The starting design is a 113-residue nanobody against a TMCO4 family protein from Aliarcobacter, whose sequence here may cover just one domain.

Target: MINRDKKIYLYAHSLGTNLVKNSLLELANKNISVEKVHLFGGATSTAGTYEWKNASETVKYGIHNFYSQKDSVLKYLYKTFELGDTPIGLSPISSNCRNIKNYDVSSIVNGHFEYKENLSKILKII

Starting binder: QVQLVESGGGLVQPGRSLRLSCAASGYNISDSVLAWYRQAPGKQRELVASILGLSLTKYADSVKGRFTISRDNGKNTVYLQMNSLKPEDTAVYYCNVNAGRYWGQGTQVTVSS

The predicted pose of the binder on its target:
């Protein structure tokens, strides 16, 4: 018997945001809901508006994307490895979807590895 | 205190191989993007190779097929295997962690016939 009282919360940083995005798309196909998703400094493309919208539809309280334009590691990664479109860790997810919230935390987070130490400040923004 | 210590440089003849090592201390590189840069006299520092995760790599065109970057997270170390060395590879080689956040002091590689 599957425990239907369990609530699923997903947190991802950097490359882990790719796994979360793909998992949400699969969970939506299985009609499995997620309570809330937090993405920090994500190394996933902002493009694919339809995919982001679909991913968000299975998340009850929405996808919360925290990004910083001061993230020099993400800038290096996307330029050096030619990964294409801007990552969600440098700019908002390009979606006109009410279930995705974007938070510019450039005033709090000065680098790719500073999210954890500032987590309490970041989460007060919500 | 973070330290990056390069080793393995030296003087070699063209066509020979060298293996550079960069051991990190005071910082765990397992989740880091790692790179090797080089700087020849009178030239700008240039990217030689970079690695993200276990297998996503980028190489300068001049070293493709000859150089291989690798990492050993258990030893907290990044490597550069340099095969078929040419005089134009002569430079100081620098280890780099996280897009300029930490730099080693450099190791000289000289390829001379």
């Amino acid at each position: 018997m599957i425990n239907r009282d369990k609530k699923i919360y997903l947190y991802a940083h950097s490359l882990g945001t790719n796994l979360v995005k793909n998992s949400l798309l699969e969970l939506a196909n299985k009609n499995i809901s997620v309570e809330k998703v937090h993405l920090f400094g994500g190394a996933t493309s902002t493009a694919g508006t339809y995919e982001w919208k679909n991913a968000s539809e299975t998340v009850k309280y929405g996808i919360h994307n925290f990004y910083s334009q001061k993230d020099s590691v993400l800038k290096y990664l996307y330029k050096t490895f030619e990964l294409g479109d801007t990552p969600i860790g440098l700019s908002p997810i390009s979606s006109n979807c009410r279930n995705i919230k974007n938070y510019d935390v450039s005033s709090i987070v000065n680098g790719h590895f500073e999210y954890k130490e500032n987590l309490s400040k970041i989460l007060k923004i919500i | 205190q973070v330290q990056l210590v390069e080793s393995g440089g030296g003087l070699v003849q063209p066509g020979r191989s060298l293996r550079l090592s960069c051991a990190a201390s005071g910082y765990n590189i397992s989740d880091s993007v790692l790179a090797w840069y080089r700087q020849a006299p009178g030239k700008q520092r240039e990217l030689v190779a970079s690695i993200l995760g276990l297998s996503l790599t980028k190489y300068a065109d001049s070293v493709k097929g000859r150089f291989t970057i690798s990492r050993d997270n258990g030893k907290n170390t990044v490597y550069l295997q340099m095969n078929s060395l040419k005089p134009e590879d002569t430079a100081v080689y620098y280890c780099n962690v996280n897009a300029g956040r930490y730099w080693g002091q450099g190791t000289q590689v000289t390829v001379s016939s």

All structures and effects on binding are computed, not measured. Numbering is sequential along each chain and follows no antibody scheme.

The binder sits against a largely hydrophobic, helical patch. Its CDR1 residue Val33 meets target Tyr76, Leu77 and Phe81. In CDR2, Ser50 hydrogen-bonds to target Tyr76, while Leu52, Leu56 and Lys58 gather around target Phe81, and Lys58 forms a salt bridge with target Glu82. In CDR3, Asn98 touches target Phe113, and Ala99 rests on target Val73 and Tyr76. Each variant edits the binder of the current lead, initially this design.

## Variant 1: positions 33 and 51

The edits are valine 33 to phenylalanine and isoleucine 51 to tryptophan. Val33 lies against the helical patch, while Ile51 only grazes target Phe81. Under this pair, predicted affinity moves sharply downward, and no reliable pose emerges. Crowding is plausible, though either large ring could be responsible.

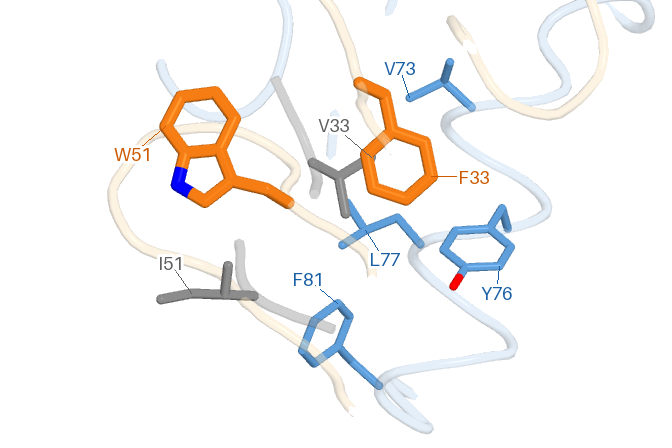
Valine 33 to phenylalanine and isoleucine 51 to tryptophan, with old side chains gray, new ones orange, and target Val73, Tyr76, Leu77 and Phe81 blue. These views use one predicted model apiece and draw its polar contacts as dashes; the description keeps to bonds found in a majority of the models.

## Variant 2: positions 53 and 99

This variant changes glycine 53 to leucine and alanine 99 to glycine. Gly53 has no lasting contact, whereas Ala99 touches target Val73 and Tyr76. Computed affinity is greatly decreased relative to the current lead, and the binder's placement is uncertain. Removing or adding glycine may alter loop shape, and position 99 also loses its contacting methyl group.

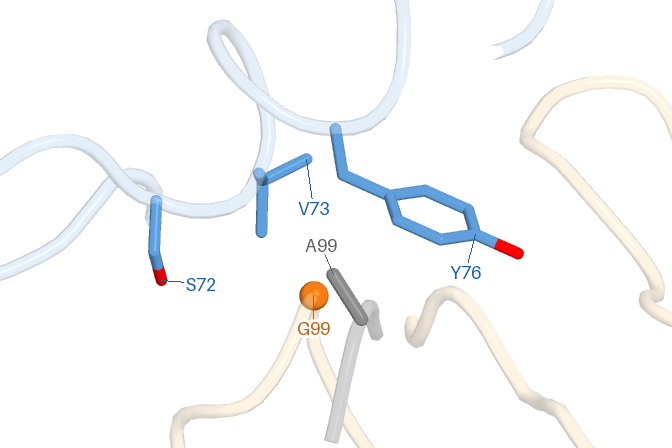
Alanine 99 to glycine, beside target Ser72, Val73 and Tyr76.

## Variant 3: position 56

Leucine 56 to tyrosine replaces a side chain resting on target Phe81. The edit yields a binder predicted to be looser. Without a dependable pose, contacts cannot explain why.

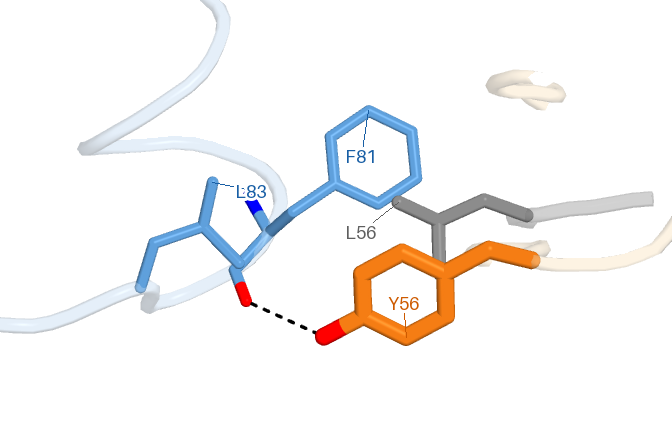
Leucine 56 to tyrosine, with target Phe81 and Leu83.

## Variant 4: positions 50 and 56

Serine 50 to asparagine alters the hydrogen-bond partner of target Tyr76, and leucine 56 to glutamate alters a neighbor of target Phe81. Under these edits, modelled affinity falls steeply, and the pose is unresolved. A disturbed hydrogen bond or a charge beside the aromatic ring could each be costly.

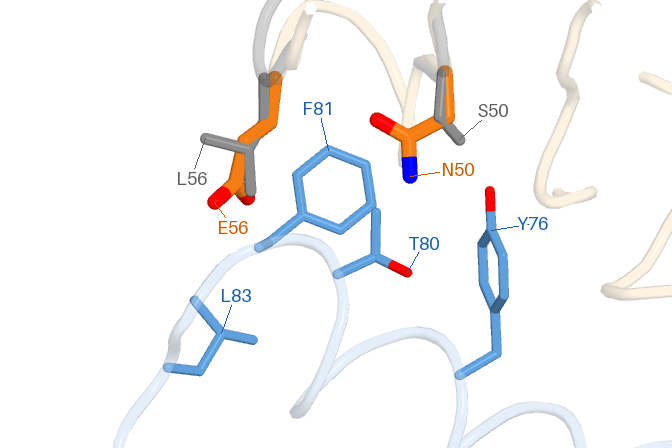
Serine 50 to asparagine and leucine 56 to glutamate, laid onto the earlier pose beside target Tyr76, Thr80, Phe81 and Leu83.

## Variant 5: position 50

Serine 50 to asparagine now comes alone, again at the hydrogen bond to target Tyr76. Predicted affinity is far below that of the current lead, with no trustworthy pose. This edit suffices for a large loss, perhaps because the longer amide cannot fit where the hydroxyl does.

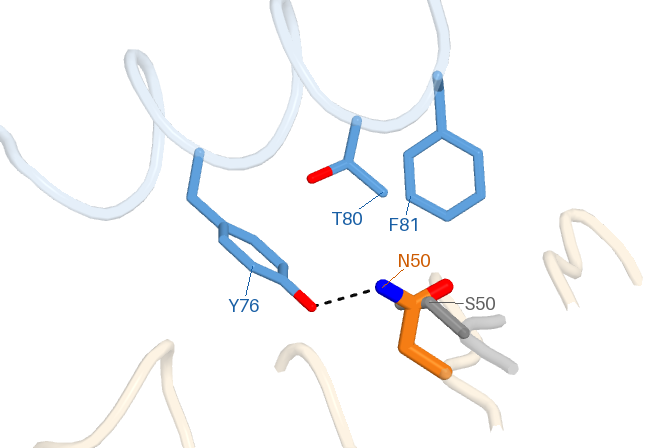
Serine 50 to asparagine, near target Tyr76, Thr80 and Phe81.

## Variant 6: position 33

Valine 33 to tryptophan enlarges the residue lying against target Tyr76, Leu77 and Phe81. It yields a much looser predicted binder that cannot be placed reliably. There is probably too little room here for an indole.

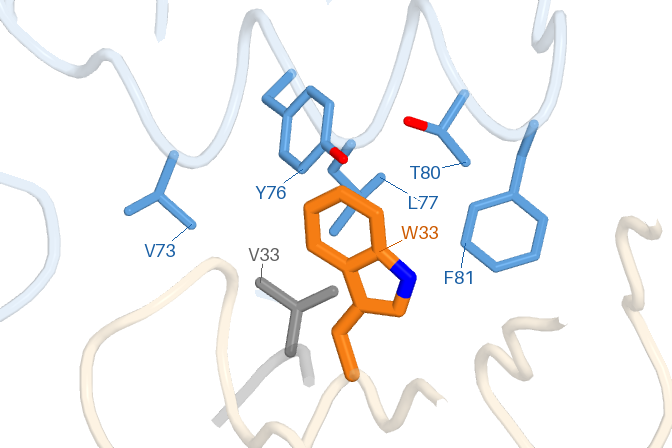
Valine 33 to tryptophan, among target Val73, Tyr76, Leu77, Thr80 and Phe81.

## Variant 7: position 98

Asparagine 98 to tyrosine changes the residue touching target Phe113. Under this edit, computed affinity drops heavily, and no clear pose forms. An aromatic neighbor does not guarantee stacking, and the loop may depend on asparagine's shape.

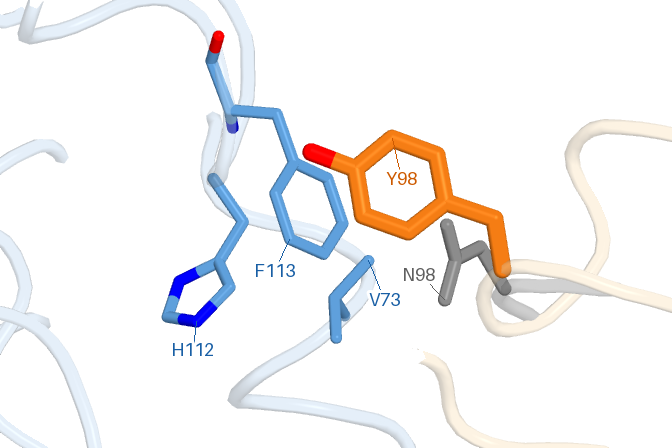
Asparagine 98 to tyrosine, laid onto the earlier pose near target Val73, His112 and Phe113.

## Variant 8: position 33

Valine 33 to glutamate puts a charge where valine meets target Tyr76, Leu77 and Phe81. Predicted affinity roughly matches the current lead, which stays in place. Glu33 keeps target Leu77 and Phe81 but loses Tyr76. Binder Ser50 also loses its hydrogen bond, and binder Leu52 leaves target Leu77. Glutamate's methylenes may partly stand in for valine, but the contacts do not show what offsets these losses.

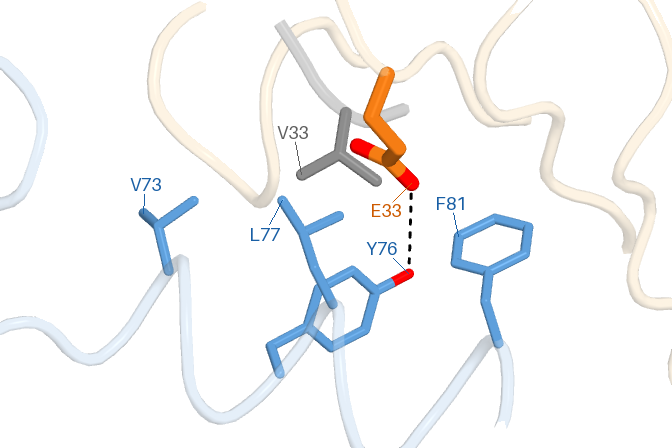
Valine 33 to glutamate, with target Val73, Tyr76, Leu77 and Phe81.

## Variant 9: position 52

Leucine 52 to phenylalanine replaces a residue touching target Leu77 and Phe81. The edit yields a tighter predicted binder, which becomes the current lead. Phe52 keeps both contacts and reaches target Leu15, suggesting that its broad ring covers more of the nonpolar surface.

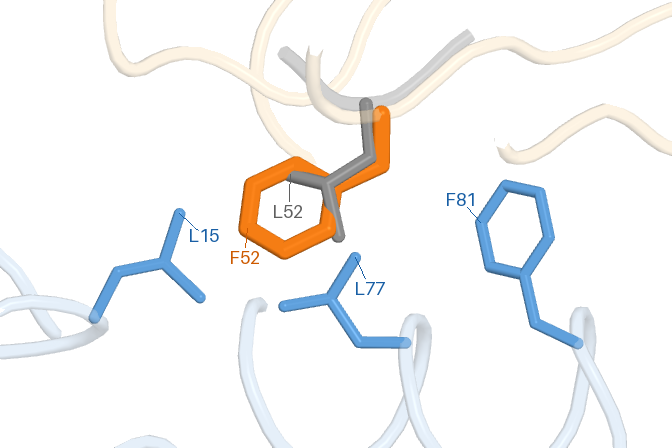
Leucine 52 to phenylalanine, beside target Leu15, Leu77 and Phe81.

## Variant 10: position 98

Asparagine 98 to serine shortens the side chain next to target Phe113. Under this edit, expected affinity moves far downward, leaving the pose in doubt. Since both a smaller and a larger residue fare badly, the amide itself may matter.

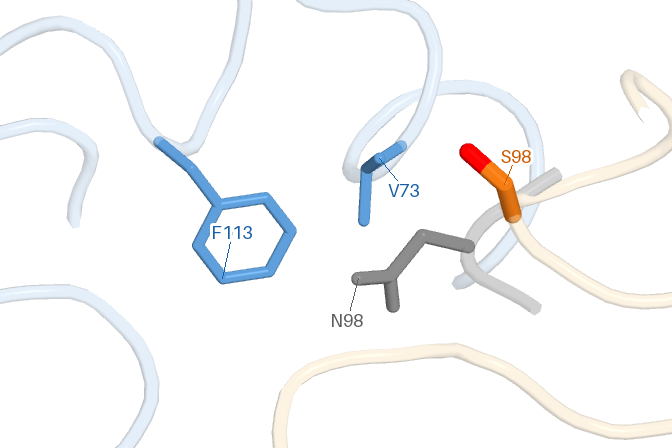
Asparagine 98 to serine, near target Val73 and Phe113.

## Variant 11: positions 56 and 101

The edits are leucine 56 to isoleucine and arginine 101 to methionine. Leu56 now contacts target Phe81 and Leu83, and Arg101 in CDR3 brushes target Phe113. Modelled affinity is decreased relative to the current lead. Met101 settles against target Phe113, but Ile56 retains only target Phe81. The lost packing may outweigh the gain, although the edits are not separated.

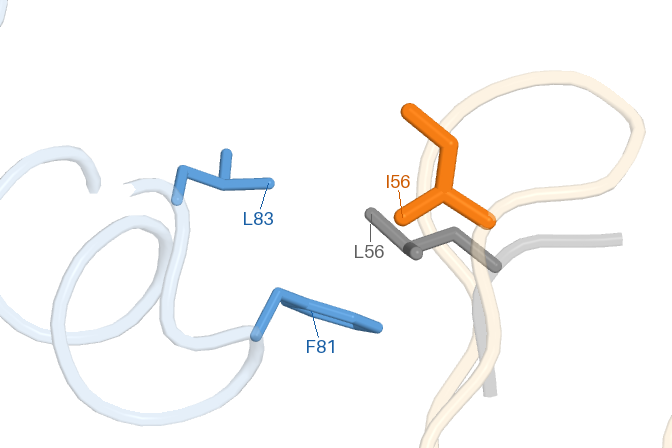
Leucine 56 to isoleucine, with target Phe81 and Leu83.

## Variant 12: positions 27 and 101

Tyrosine 27 to aspartate in CDR1 and arginine 101 to lysine replace two residues that only skim target Phe113. Together they yield a binder computed to be tighter, and both are carried forward. Asp27 makes no persistent contact, and Lys101 just grazes target Tyr76, but the pose shifts.

Binder Asp31, Val33 and Phe52 gain target Phe113, Thr80 and Val73, respectively. Binder Ser50 loses its hydrogen bond to target Tyr76, while binder Lys58 and Asn98 leave target Thr80 and Phe113. The benefit probably comes from this reseating and cannot be assigned to either edit.

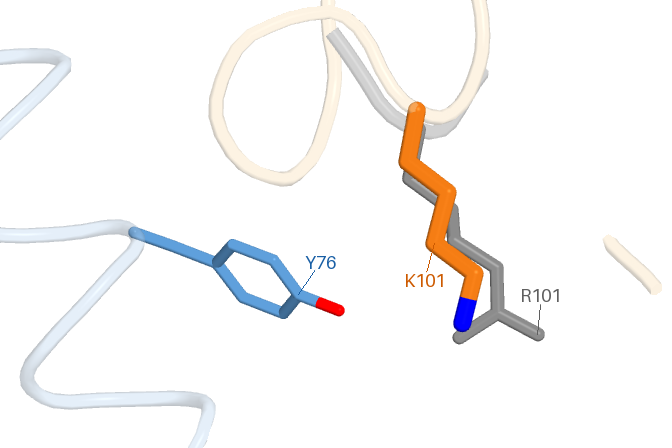
Arginine 101 to lysine near target Tyr76, with the old binder laid onto the new pose.

## Variant 13: position 56

Leucine 56 to tyrosine returns, with Leu56 now against target Leu15 and Phe81. Under this edit, predicted affinity moves strongly upward, and the variant becomes the current lead. Tyr56 holds both contacts and adds target Leu77. The same edit was unfavorable in the starting design, so Phe52, the shifted pose or both likely create a place for the ring.

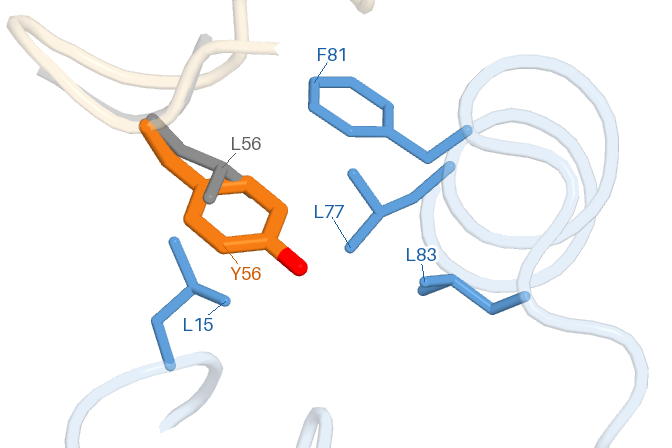
Leucine 56 to tyrosine, among target Leu15, Leu77, Phe81 and Leu83.

## Variant 14: position 98

Asparagine 98 to threonine changes a residue that now lies against target Tyr76. Computed affinity is much lower than the current lead's, and the pose is unreliable. Like tyrosine and serine, threonine lacks the amide, which may help organize CDR3 in either pose.

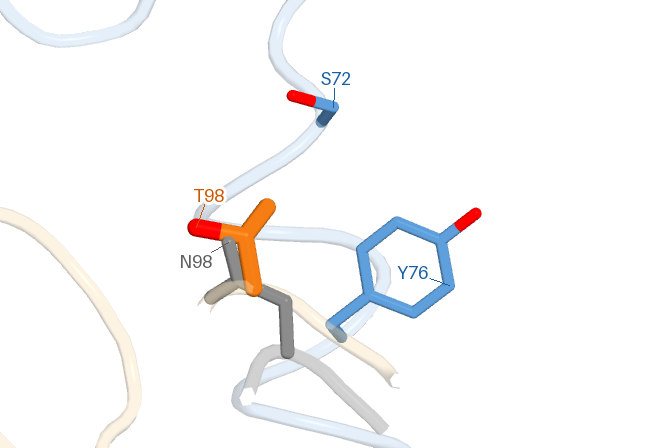
Asparagine 98 to threonine, beside target Ser72 and Tyr76.

## Variant 15: position 33

Valine 33 to glutamate recurs, with Val33 now touching target Tyr76, Leu77, Thr80 and Phe81. This time it yields a far looser predicted binder with no settled placement. The position may now be more enclosed, making a previously tolerated charge expensive to bury.

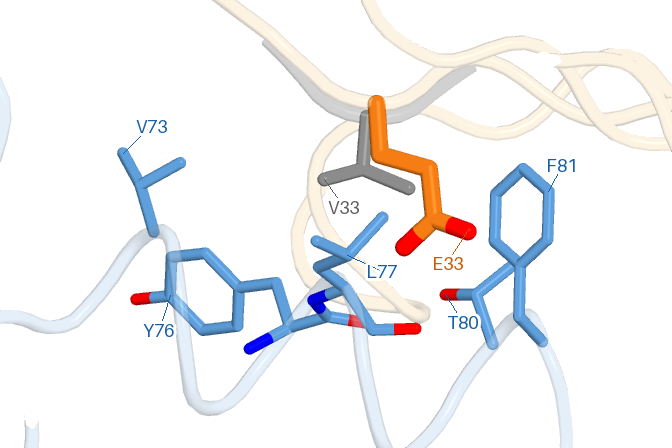
Valine 33 to glutamate, laid onto the earlier pose among target Val73, Tyr76, Leu77, Thr80 and Phe81.

## Variant 16: positions 50 and 58

The edits are serine 50 to tyrosine and lysine 58 to glycine. Both old residues touch target Phe81, and Lys58 also hydrogen-bonds to its backbone and pairs with target Glu82. Under these edits, modelled affinity falls sharply.

Tyr50 contacts target Leu77 and Phe81, while Gly58 holds nothing steadily. Binder Leu47 gains target Thr80, and binder Tyr56 gains target Ser14 and a hydrogen bond to target His13. However, binder Val33 and Phe52 lose target Phe81, and binder Asp31 loses target Phe113. The new contacts apparently cannot replace the lysine's interactions and the central packing, though each edit's share is unknown.

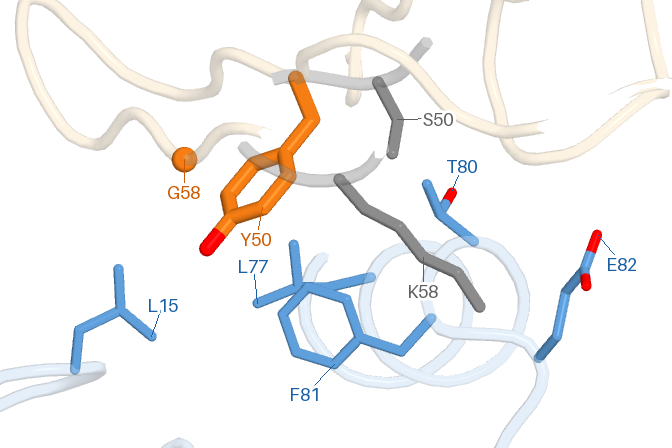
Serine 50 to tyrosine and lysine 58 to glycine, with target Leu15, Leu77, Thr80, Phe81 and Glu82.

## Variant 17: positions 52 and 57

This variant changes phenylalanine 52 to tyrosine and threonine 57 to valine. Phe52 contacts target Leu15, Val73, Leu77 and Phe81, the last of which Thr57 only brushes. Expected affinity is greatly decreased relative to the current lead, with no convincing pose. A hydroxyl may be unwelcome among those nonpolar residues, or CDR2 may need the threonine.

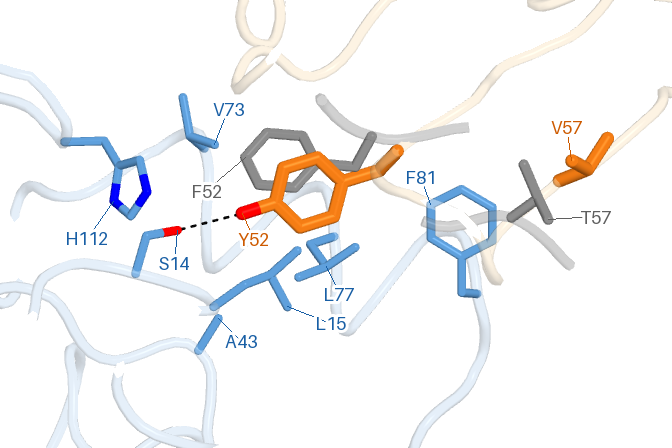
Phenylalanine 52 to tyrosine and threonine 57 to valine, with target residues including Leu15, Val73, Leu77 and Phe81.

## Variant 18: positions 56 and 57

Tyrosine 56 to phenylalanine accompanies threonine 57 to asparagine. Tyr56 lies against target Leu15, Leu77 and Phe81, with Thr57 at the interface's edge. The pair yields a much looser predicted binder of uncertain pose. The tyrosine hydroxyl may matter, but this variant and the previous one both replace Thr57, so a structural role for it is also plausible.

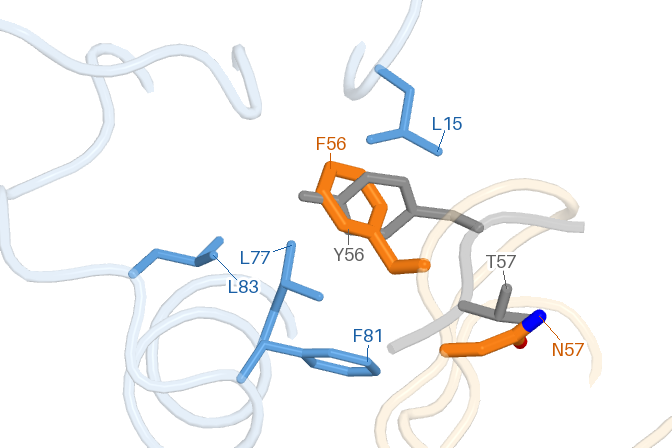
Tyrosine 56 to phenylalanine and threonine 57 to asparagine, near target Leu15, Leu77, Phe81 and Leu83.

## The final design and what the target favors

The best design is variant 13, which carries tyrosine 27 to aspartate, leucine 52 to phenylalanine, leucine 56 to tyrosine and arginine 101 to lysine. It is predicted to bind far better than the start, and its interface is modelled with confidence.

Final binder: QVQLVESGGGLVQPGRSLRLSCAASGDNISDSVLAWYRQAPGKQRELVASIFGLSYTKYADSVKGRFTISRDNGKNTVYLQMNSLKPEDTAVYYCNVNAGKYWGQGTQVTVSS

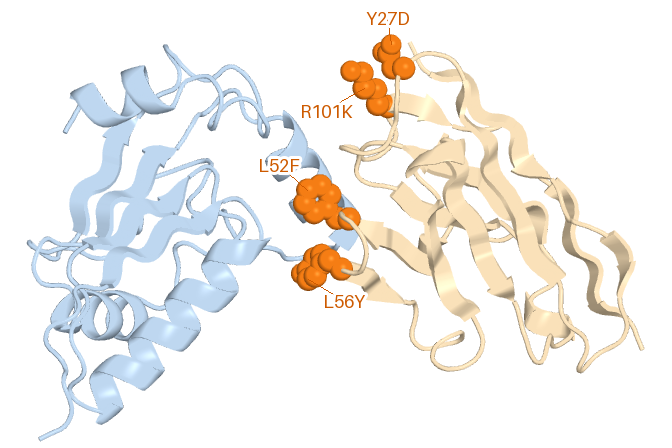
The whole final complex, with the target pale blue, the binder pale orange and side chains that differ from the start as orange spheres.

The predictions favor covering target Leu15, Leu77 and Phe81 with aromatic side chains: phenylalanine at binder position 52 and, once the other retained edits are present, tyrosine at 56. Beside these, they favor compact binder residues, with Val33 against the helical patch, Ser50 on target Phe81, and Ala99 on target Tyr76 and Lys79. They also favor keeping binder Asn98 against target Tyr76 and, on less direct evidence, binder Lys58 for target Glu82 and the Phe81 backbone. Binder Asp31 extends the interface to target Phe113.

The predictions argue against bulk at binder position 33, charge there in the final pose, a larger residue at 50, and replacing Asn98. Edits to binder Gly53, Thr57, Lys58 and Ala99 deserve caution, though each appears only in a pair. Because the same edit can fare differently as the design changes, earlier results are worth rechecking whenever the pose shifts.